User: The target is bacterial flavodoxin: MSELEQKHLLIVYHSQSGRNERLAYAAYSAAIAAEPNVDVRLRRAAETGTRDVVWSDGLLLFFPENFGAIAGGMKDFLDRTFYPVLERNLIRPYAVFICAGNDGGNALSQFNRIAKGYLWRSVSEPIVVTGRPDEVVFQQARDLSTAFSTGLEMGVF

The starting nanobody, numbered sequentially like the target, is: QVQLVESGGGLVQAGGSLRLSCAASGSDFSNYLMGWYRQAPGKQRELVAAIFGTGVAIYGDFVKGRFTISRGNAKNTVYLQMNSLSVEDTAVYYCAAINLYNRADRYYYWGQGTQVTVSS

Predicted structure:
């Protein structure tokens, strides 16, 4: 049986309360379990840069809304990587998960405008949830990462 | 045994719409990822759309908002609404169901395929 080229999934998160970190870790664990042949990395946004985007075949982003805006830590990652990634003509599939205190809509809107500038491709409806995540929300994170890693493995993206 | 039966394919003019249906039987598919794949002559089979029982959906990048996958859980039926069709969408469309939560084995259940032909 032919071996498919190994695919790389980069999971980038920013978290202050720990909610998005726990969701990102759940997504990481599910992706590794679902697709052993996909190389999955979980990284904090502050520790992630252009070389990590270059390494990746797809990006899964977890972040909150802070003060009605995309969280500063995730915004910093996007600001630092924008021009280097664009100059390299890197087109990457992506998905986004926002766990916000009470809304998340403005953070999503800001992210979507930035993502258009990268020429990245959205592969799923964004997930925006509010409040303390329960098991339904954790299962949404696992399902998203499982679907994304499966899509990478099968060469859909 | 799991069985998938597609319907709704056919000939349509460019700009038109089709709705594909896939009826699944033989198991409880609430924990399956179900989806649609297509294969044009000389090309590899590619994912069009997939949907979990929870309603989380993904789409291939070529879809660009034109197609919508949905799921009728009571009937184990998956639908693909295809709008704004172009000649590049001409392919055999396959329904698939995948048990991703069985780590030891991955089982792809495939339908027989239904032809979609888009004429200009």
């Amino acid at each position: 049986m032919s071996e498919l080229e190994q695919k790389h999934l980069l999971i980038v998160y920013h978290s202050q309360s720990g909610r998005n970190e726990r969701l990102a870790y759940a997504a990481y664990s599910a992706a590794i379990a679902a697709e052993p042949n996909v190389d999955v990395r979980l990284r904090r946004a502050a520790e992630t840069g252009t070389r990590d985007v270059v390494w990746s075949d797809g990006l899964l982003l977890f972040f909150p809304e802070n003060f009605g805006a995309i969280a500063g830590g995730m915004k910093d990652f996007l600001d630092r990587t924008f021009y280097p990634v664009l100059e390299r003509n890197l087109i990457r599939p992506y998905a986004v998960f926002i766990c916000a205190g009470n809304d998340g809509g403005n953070a999503l809107s800001q992210f979507n405008r930035i993502a258009k500038g990268y020429l990245w491709r959205s592969v799923s409806e964004p997930i925006v949830v509010t409040g303390r995540p329960d098991e339904v929300v954790f299962q949404q994170a696992r399902d998203l990462s499982t679907a994304f890693s499966t899509g990478l493995e099968m060469g859909v993206f | 045994q799991v069985q998938l039966v597609e319907s709704g394919g056919g000939l349509v003019q460019a700009g038109g719409s089709l709705r594909l249906s896939c009826a699944a039987s033989g198991s409880d598919f609430s924990n399956y990822l179900m989806g649609w794949y297509r294969q044009a002559p000389g090309k590899q089979r590619e994912l069009v759309a997939a949907i979990f029982g929870t309603g989380v959906a993904i789409y291939g990048d070529f879809v660009k908002g034109r197609f919508t996958i949905s799921r009728g859980n009571a009937k184990n039926t998956v639908y693909l609404q295809m709008n704004s069709l172009s000649v590049e969408d001409t392919a055999v469309y396959y329904c698939a169901a995948i048990n991703l939560y069985n780590r030891a084995d991955r089982y792809y259940y495939w339908g027989q395929g239904t032809q979609v032909t888009v004429s200009s």

Advisor: All structures and binding outcomes here are computed predictions, not measurements.

User: The first trial substitutes F52L and Y108W in the binder. F52 rests against target D143, T146 and A147, and Y108 against target M154. Does the variant retain less affinity?

Advisor: Yes, it is predicted to retain less. No reliable pose emerges, so neither substitution can be singled out. The starting design remains the parent, the best so far on which each trial builds.

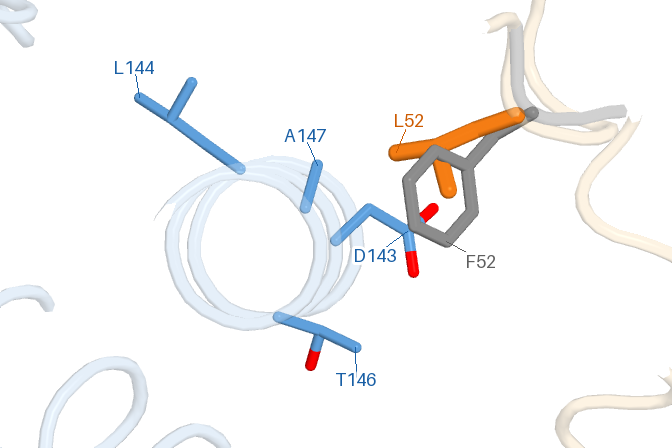
F52L is overlaid on the parent's pose, with the old side chain gray, the new one orange, and target D143, L144, T146 and A147 blue. Each close-up shows one of several predicted models, with close polar atoms joined by dashes; the text goes by what most predictions agree on, which may be fewer bonds.

User: F52V comes with R106W, in CDR3, where R106 touches target A34 and hydrogen-bonds to its backbone. Does this variant hold on more tightly?

Advisor: Seemingly not; its predicted grip loosens. Its placement is uncertain, but valine may cover the target helix less well, or the arginine's bond may be missed.

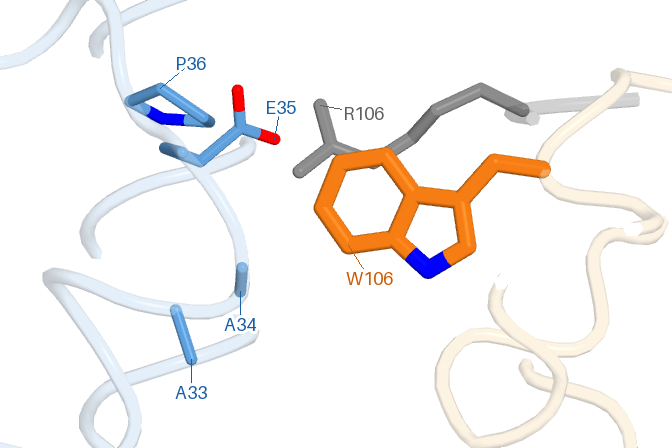
R106W is overlaid on the parent's pose beside target A33, A34, E35 and P36.

User: Is N102D favourable, at a CDR3 position with no stable target contact?

Advisor: It is predicted to be neutral, and the parent stays. Aspartate makes no lasting contact either. Binder R103 gains a bond to the backbone of target A34, while binder R106 stops packing there.

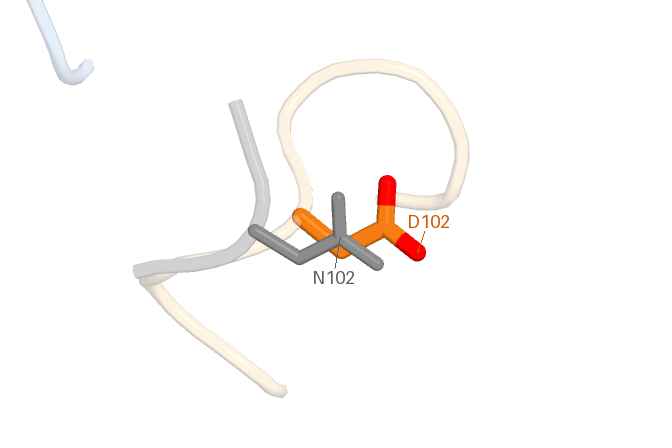
N102D is shown with no target residue close enough to draw.

User: F52E is paired with Y59T, in CDR2, where Y59 bonds backbone to backbone with target V123. How does this rank against the parent?

Advisor: Below it in predicted binding, with no dependable pose. Glutamate beside target D143 could cause charge repulsion, though Y59T may contribute.

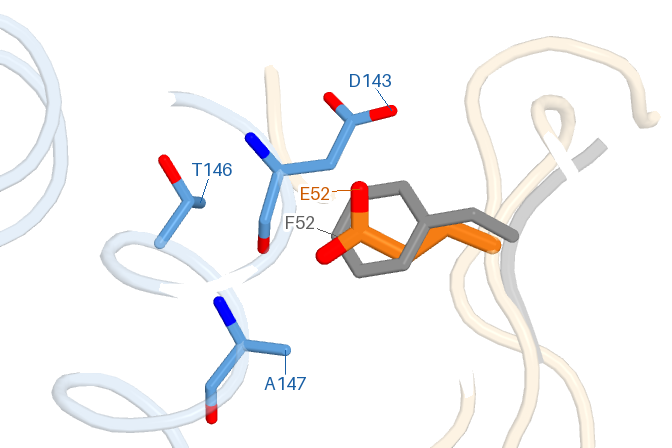
F52E is shown with target D143, T146 and A147.

User: What do F29L in CDR1 and Y107R in CDR3 do to binding? Neither original residue touches the target consistently.

Advisor: They greatly enhance predicted binding, and this variant becomes the parent. Neither new residue makes steady contact. However, binder L100 gains packing against target T150, and binder Y101 bonds to the backbone of target R142 and D143, while binder F52 and R106 lose some packing. The pair may act indirectly, by repositioning CDR3.

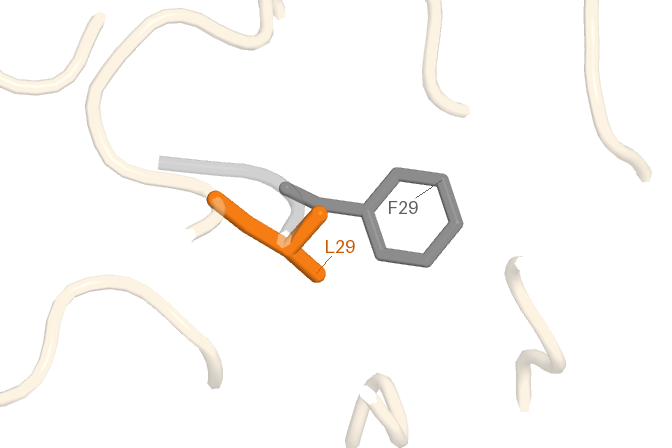
F29L is shown with no target residue nearby.

User: Next come I58Y and Y101N. I58 grazes target V123, S124 and F157, while Y101 hydrogen-bonds to target Q139, R142 and D143 and leans on T146. Is affinity lower?

Advisor: Yes, predicted affinity is far lower, and no convincing pose appears. Asparagine is probably too short for the tyrosine's bonding network, and a ring at binder position 58 may crowd the interface.

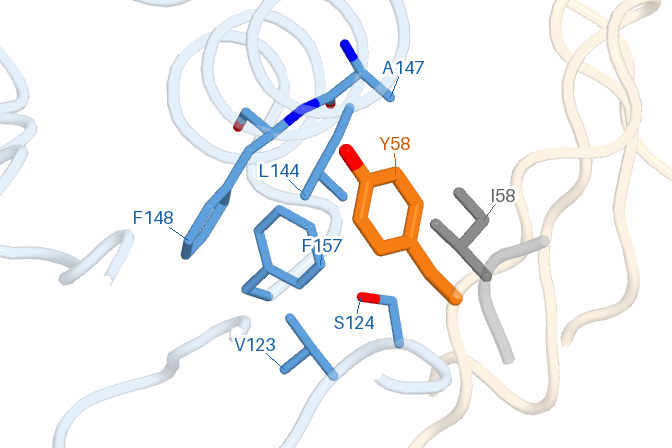
I58Y is shown among target V123, S124, L144, A147, F148 and F157.

User: T54M accompanies Y101R. T54 touches target Q139 and hydrogen-bonds to Q140 and D143. Does the pair tighten the hold?

Advisor: Seemingly not; the modelled hold loosens. M54 still touches target Q139 and bonds to D143 through its own backbone. R101 forms a salt bridge with target D143, which may not repay the tyrosine's lost bonds. Binder V56 also loses packing against target I127 and Q140.

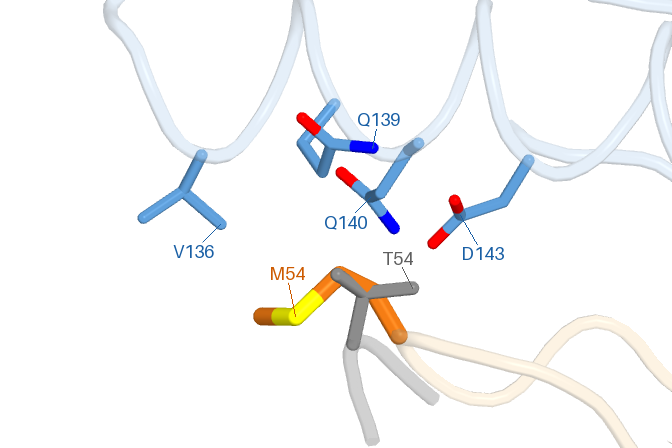
T54M is shown with target V136, Q139, Q140 and D143.

User: Is G53S favourable? This CDR2 glycine has no persistent target contact.

Advisor: Yes, it is predicted to be favourable, and it joins the parent. Serine has no such contact either, so contacts do not explain the gain. It might steady the loop between binder F52 and T54.

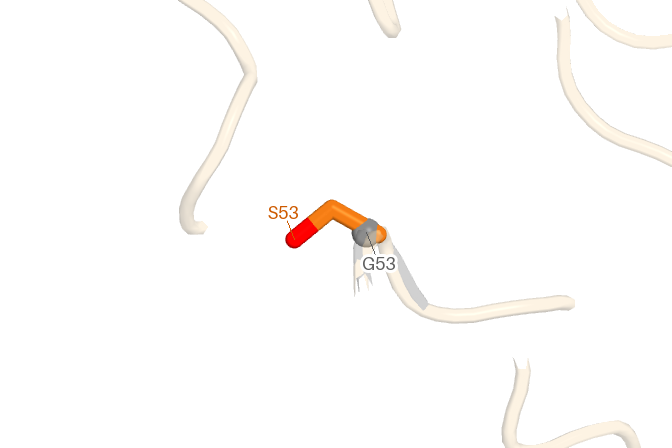
G53S is shown with no target residue within drawing range.

User: Where does N31G rank, given that this CDR1 asparagine makes no regular target contact?

Advisor: Level with the parent in predicted binding, so it is not kept. Glycine also stays off the target, which probably explains the tolerance.

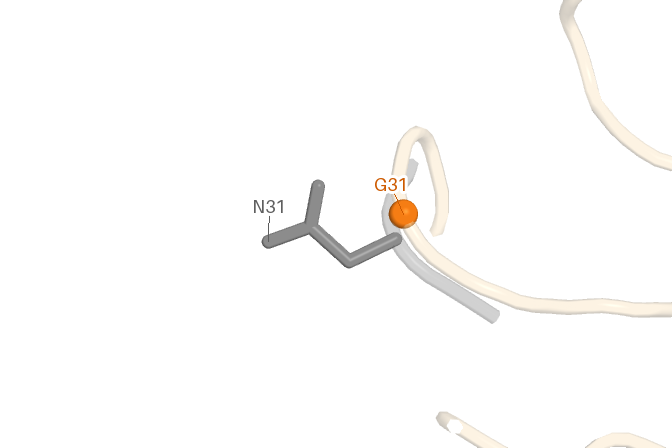
N31G is shown without any neighbouring target residue.

User: In CDR3, L100 lies against target T146 and T150. Explain what L100F does.

Advisor: It severely impairs predicted binding. Phenylalanine touches the same threonines, but the backbone bond between binder A57 and target E125 disappears. The larger ring may nudge the binder out of alignment.

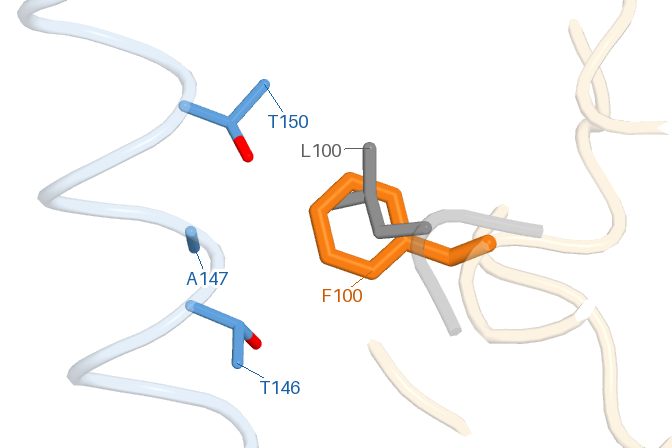
L100F is shown with target T146, A147 and T150.

User: A57Y changes the CDR2 alanine that makes that backbone bond. Does it retain less affinity than the parent?

Advisor: Yes, less is predicted. Y57 packs against and hydrogen-bonds to target E125, its backbone bonds to target S124, and binder Y59 gains contacts too. Yet the backbone pairing with E125 is gone, suggesting that it matters more than the additions.

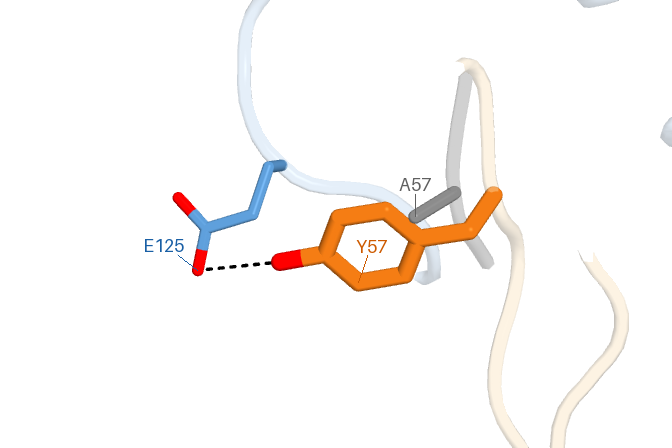
A57Y is shown beside target E125.

User: Y101L changes the tyrosine bonded around target D143, and R106N an arginine that bonds to target A34 and forms a salt bridge with E35. Is the grip tighter?

Advisor: Seemingly not; the computed grip is much looser. Neither replacement keeps a stable contact, and binder T54, A57 and L100 lose interactions too. Both new side chains probably lack the reach, and leucine's cannot hydrogen-bond.

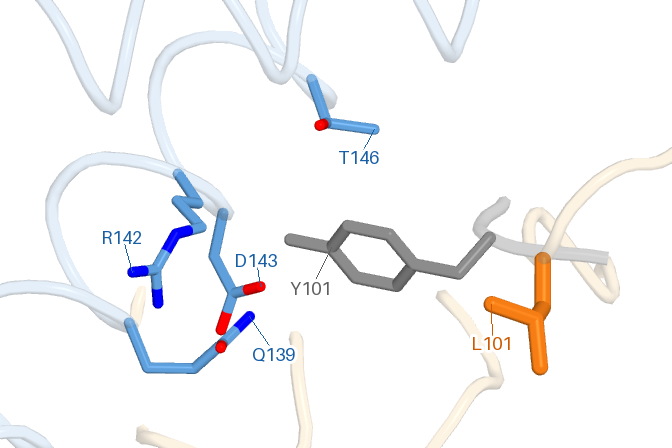
Y101L is shown with target Q139, R142, D143 and T146.

User: Is T54Y with L100Q favourable? T54 contacts target Q139, Q140 and D143, and L100 covers target T146 and T150.

Advisor: No, it is predicted to be strongly unfavourable. The pose shifts, with Y54 lying on target D143, T146 and A147 and Q100 disengaged. Tyrosine may be too bulky for the threonine's site, and glutamine too polar for the leucine's.

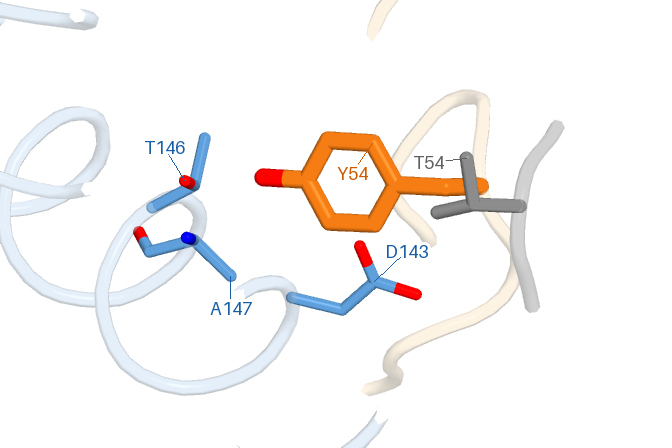
T54Y is shown with target D143, T146 and A147, with the parent overlaid on the variant's pose.

User: How does F52Y alone rank? In this parent, F52 sits against target D143 and A147.

Advisor: Far below the parent in predicted binding. There is no trustworthy pose to explain why, but only a hydroxyl is added, so the site may lack room or a bonding partner for it.

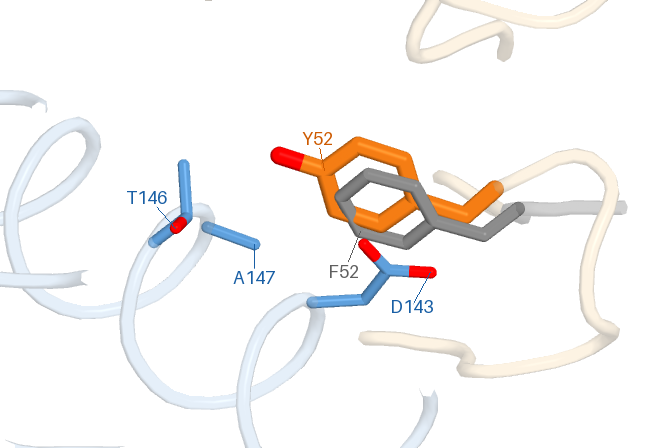
F52Y is shown with target D143, T146 and A147.

User: What do I58E and R103N do? I58 touches target A147, while R103 touches target P36 and bonds to the backbone of A33.

Advisor: They sharply impair modelled binding. The binder docks differently, with E58 brushing target R121 and V156, and N103 bonding to target D143. Placing a charge on a nonpolar patch could be costly, as could losing the arginine's contacts.

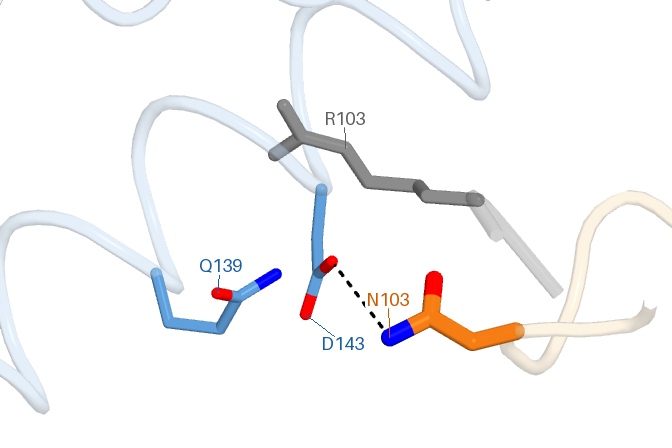
R103N is shown with target Q139 and D143, with the parent overlaid on the variant's pose.

User: F52N and R106L replace the ring on target D143 and A147 and the arginine at target A34 and E35. Does affinity fall?

Advisor: Yes, it is expected to fall. The pose changes and neither new residue engages steadily, perhaps because both original side chains help orient the binder.

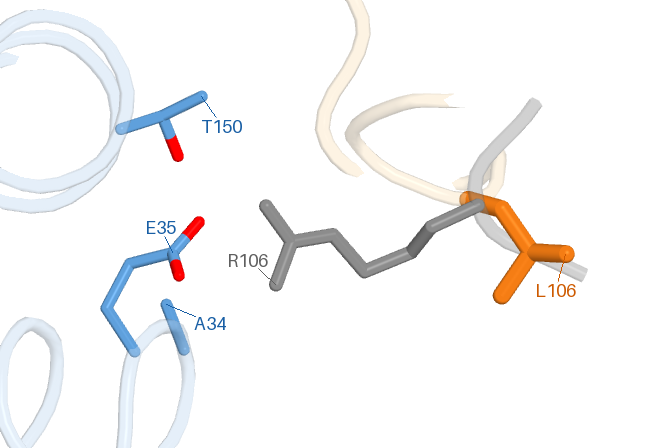
R106L is shown with target A34, E35 and T150.

User: Does F52R, replacing that same ring beside target D143, give a tighter hold?

Advisor: Seemingly not; the predicted hold is far weaker, with no well-defined pose. Although arginine could pair with aspartate, this site appears to prefer a nonpolar ring.

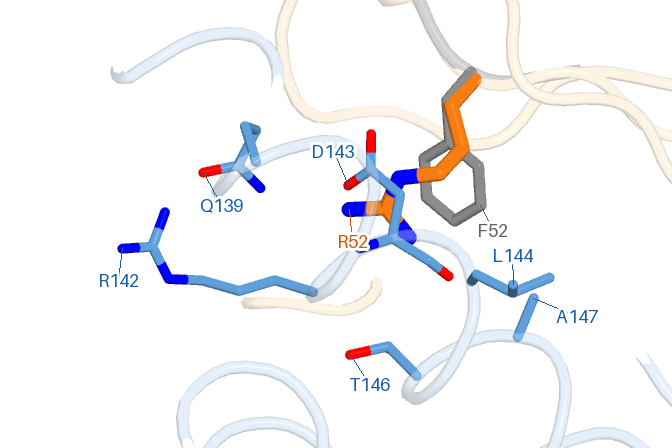
F52R is overlaid on the parent's pose near target R142, D143, T146 and A147.

User: Is F52N with L100S favourable? The original residues together cover target D143, T146, A147 and T150.

Advisor: No, the prediction is highly unfavourable, and the binder's placement is unresolved. Two small polar side chains probably cannot replace that hydrophobic cover.

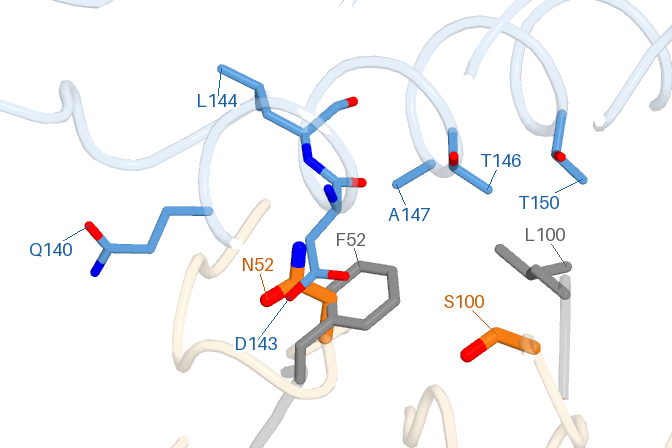
L100S and F52N are overlaid on the parent's pose near target D143, T146, A147 and T150.

User: Which design is best overall, and what does this target want?

Advisor: The best carries F29L, G53S and Y107R, with a confidently modelled interface and far better predicted binding than the start: QVQLVESGGGLVQAGGSLRLSCAASGSDLSNYLMGWYRQAPGKQRELVAAIFSTGVAIYGDFVKGRFTISRGNAKNTVYLQMNSLSVEDTAVYYCAAINLYNRADRRYYWGQGTQVTVSS

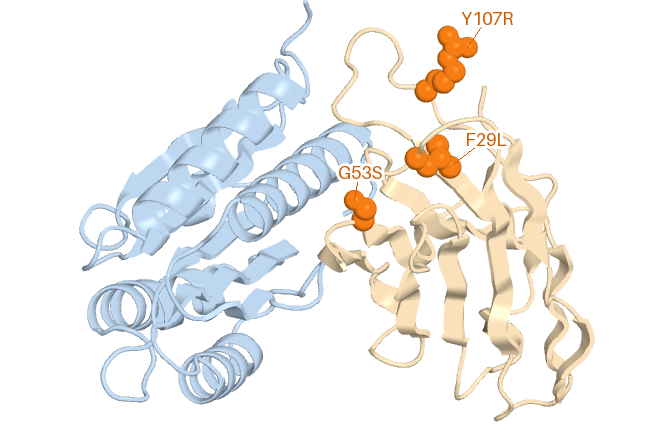
The final complex shows the target in pale blue, the binder in pale orange and the substituted side chains as orange spheres.

The predictions favour a binder that fits closely along the target helix from Q139 to M154. Binder F52, V56, I58 and L100 supply nonpolar packing, with phenylalanine preferred at 52 and leucine at 100. A small hydroxyl-bearing T54 and a long-reaching Y101 hydrogen-bond around target D143.

On one flank, the backbones of binder A57 and Y59 pair with target E125 and V123. On the other, binder arginines R103 and R106 reach target A33 to P36. The preferences at binder 54, 58, 101, 103 and 106 are less certain, since they rest on paired substitutions.

The predictions disfavour polar or charged replacements at binder 52, aromatic bulk at 57 or 100, and changes that break the backbone pairing. They favour keeping the contact residues and adjusting the loops around them, as with S53 and the L29 and R107 pair.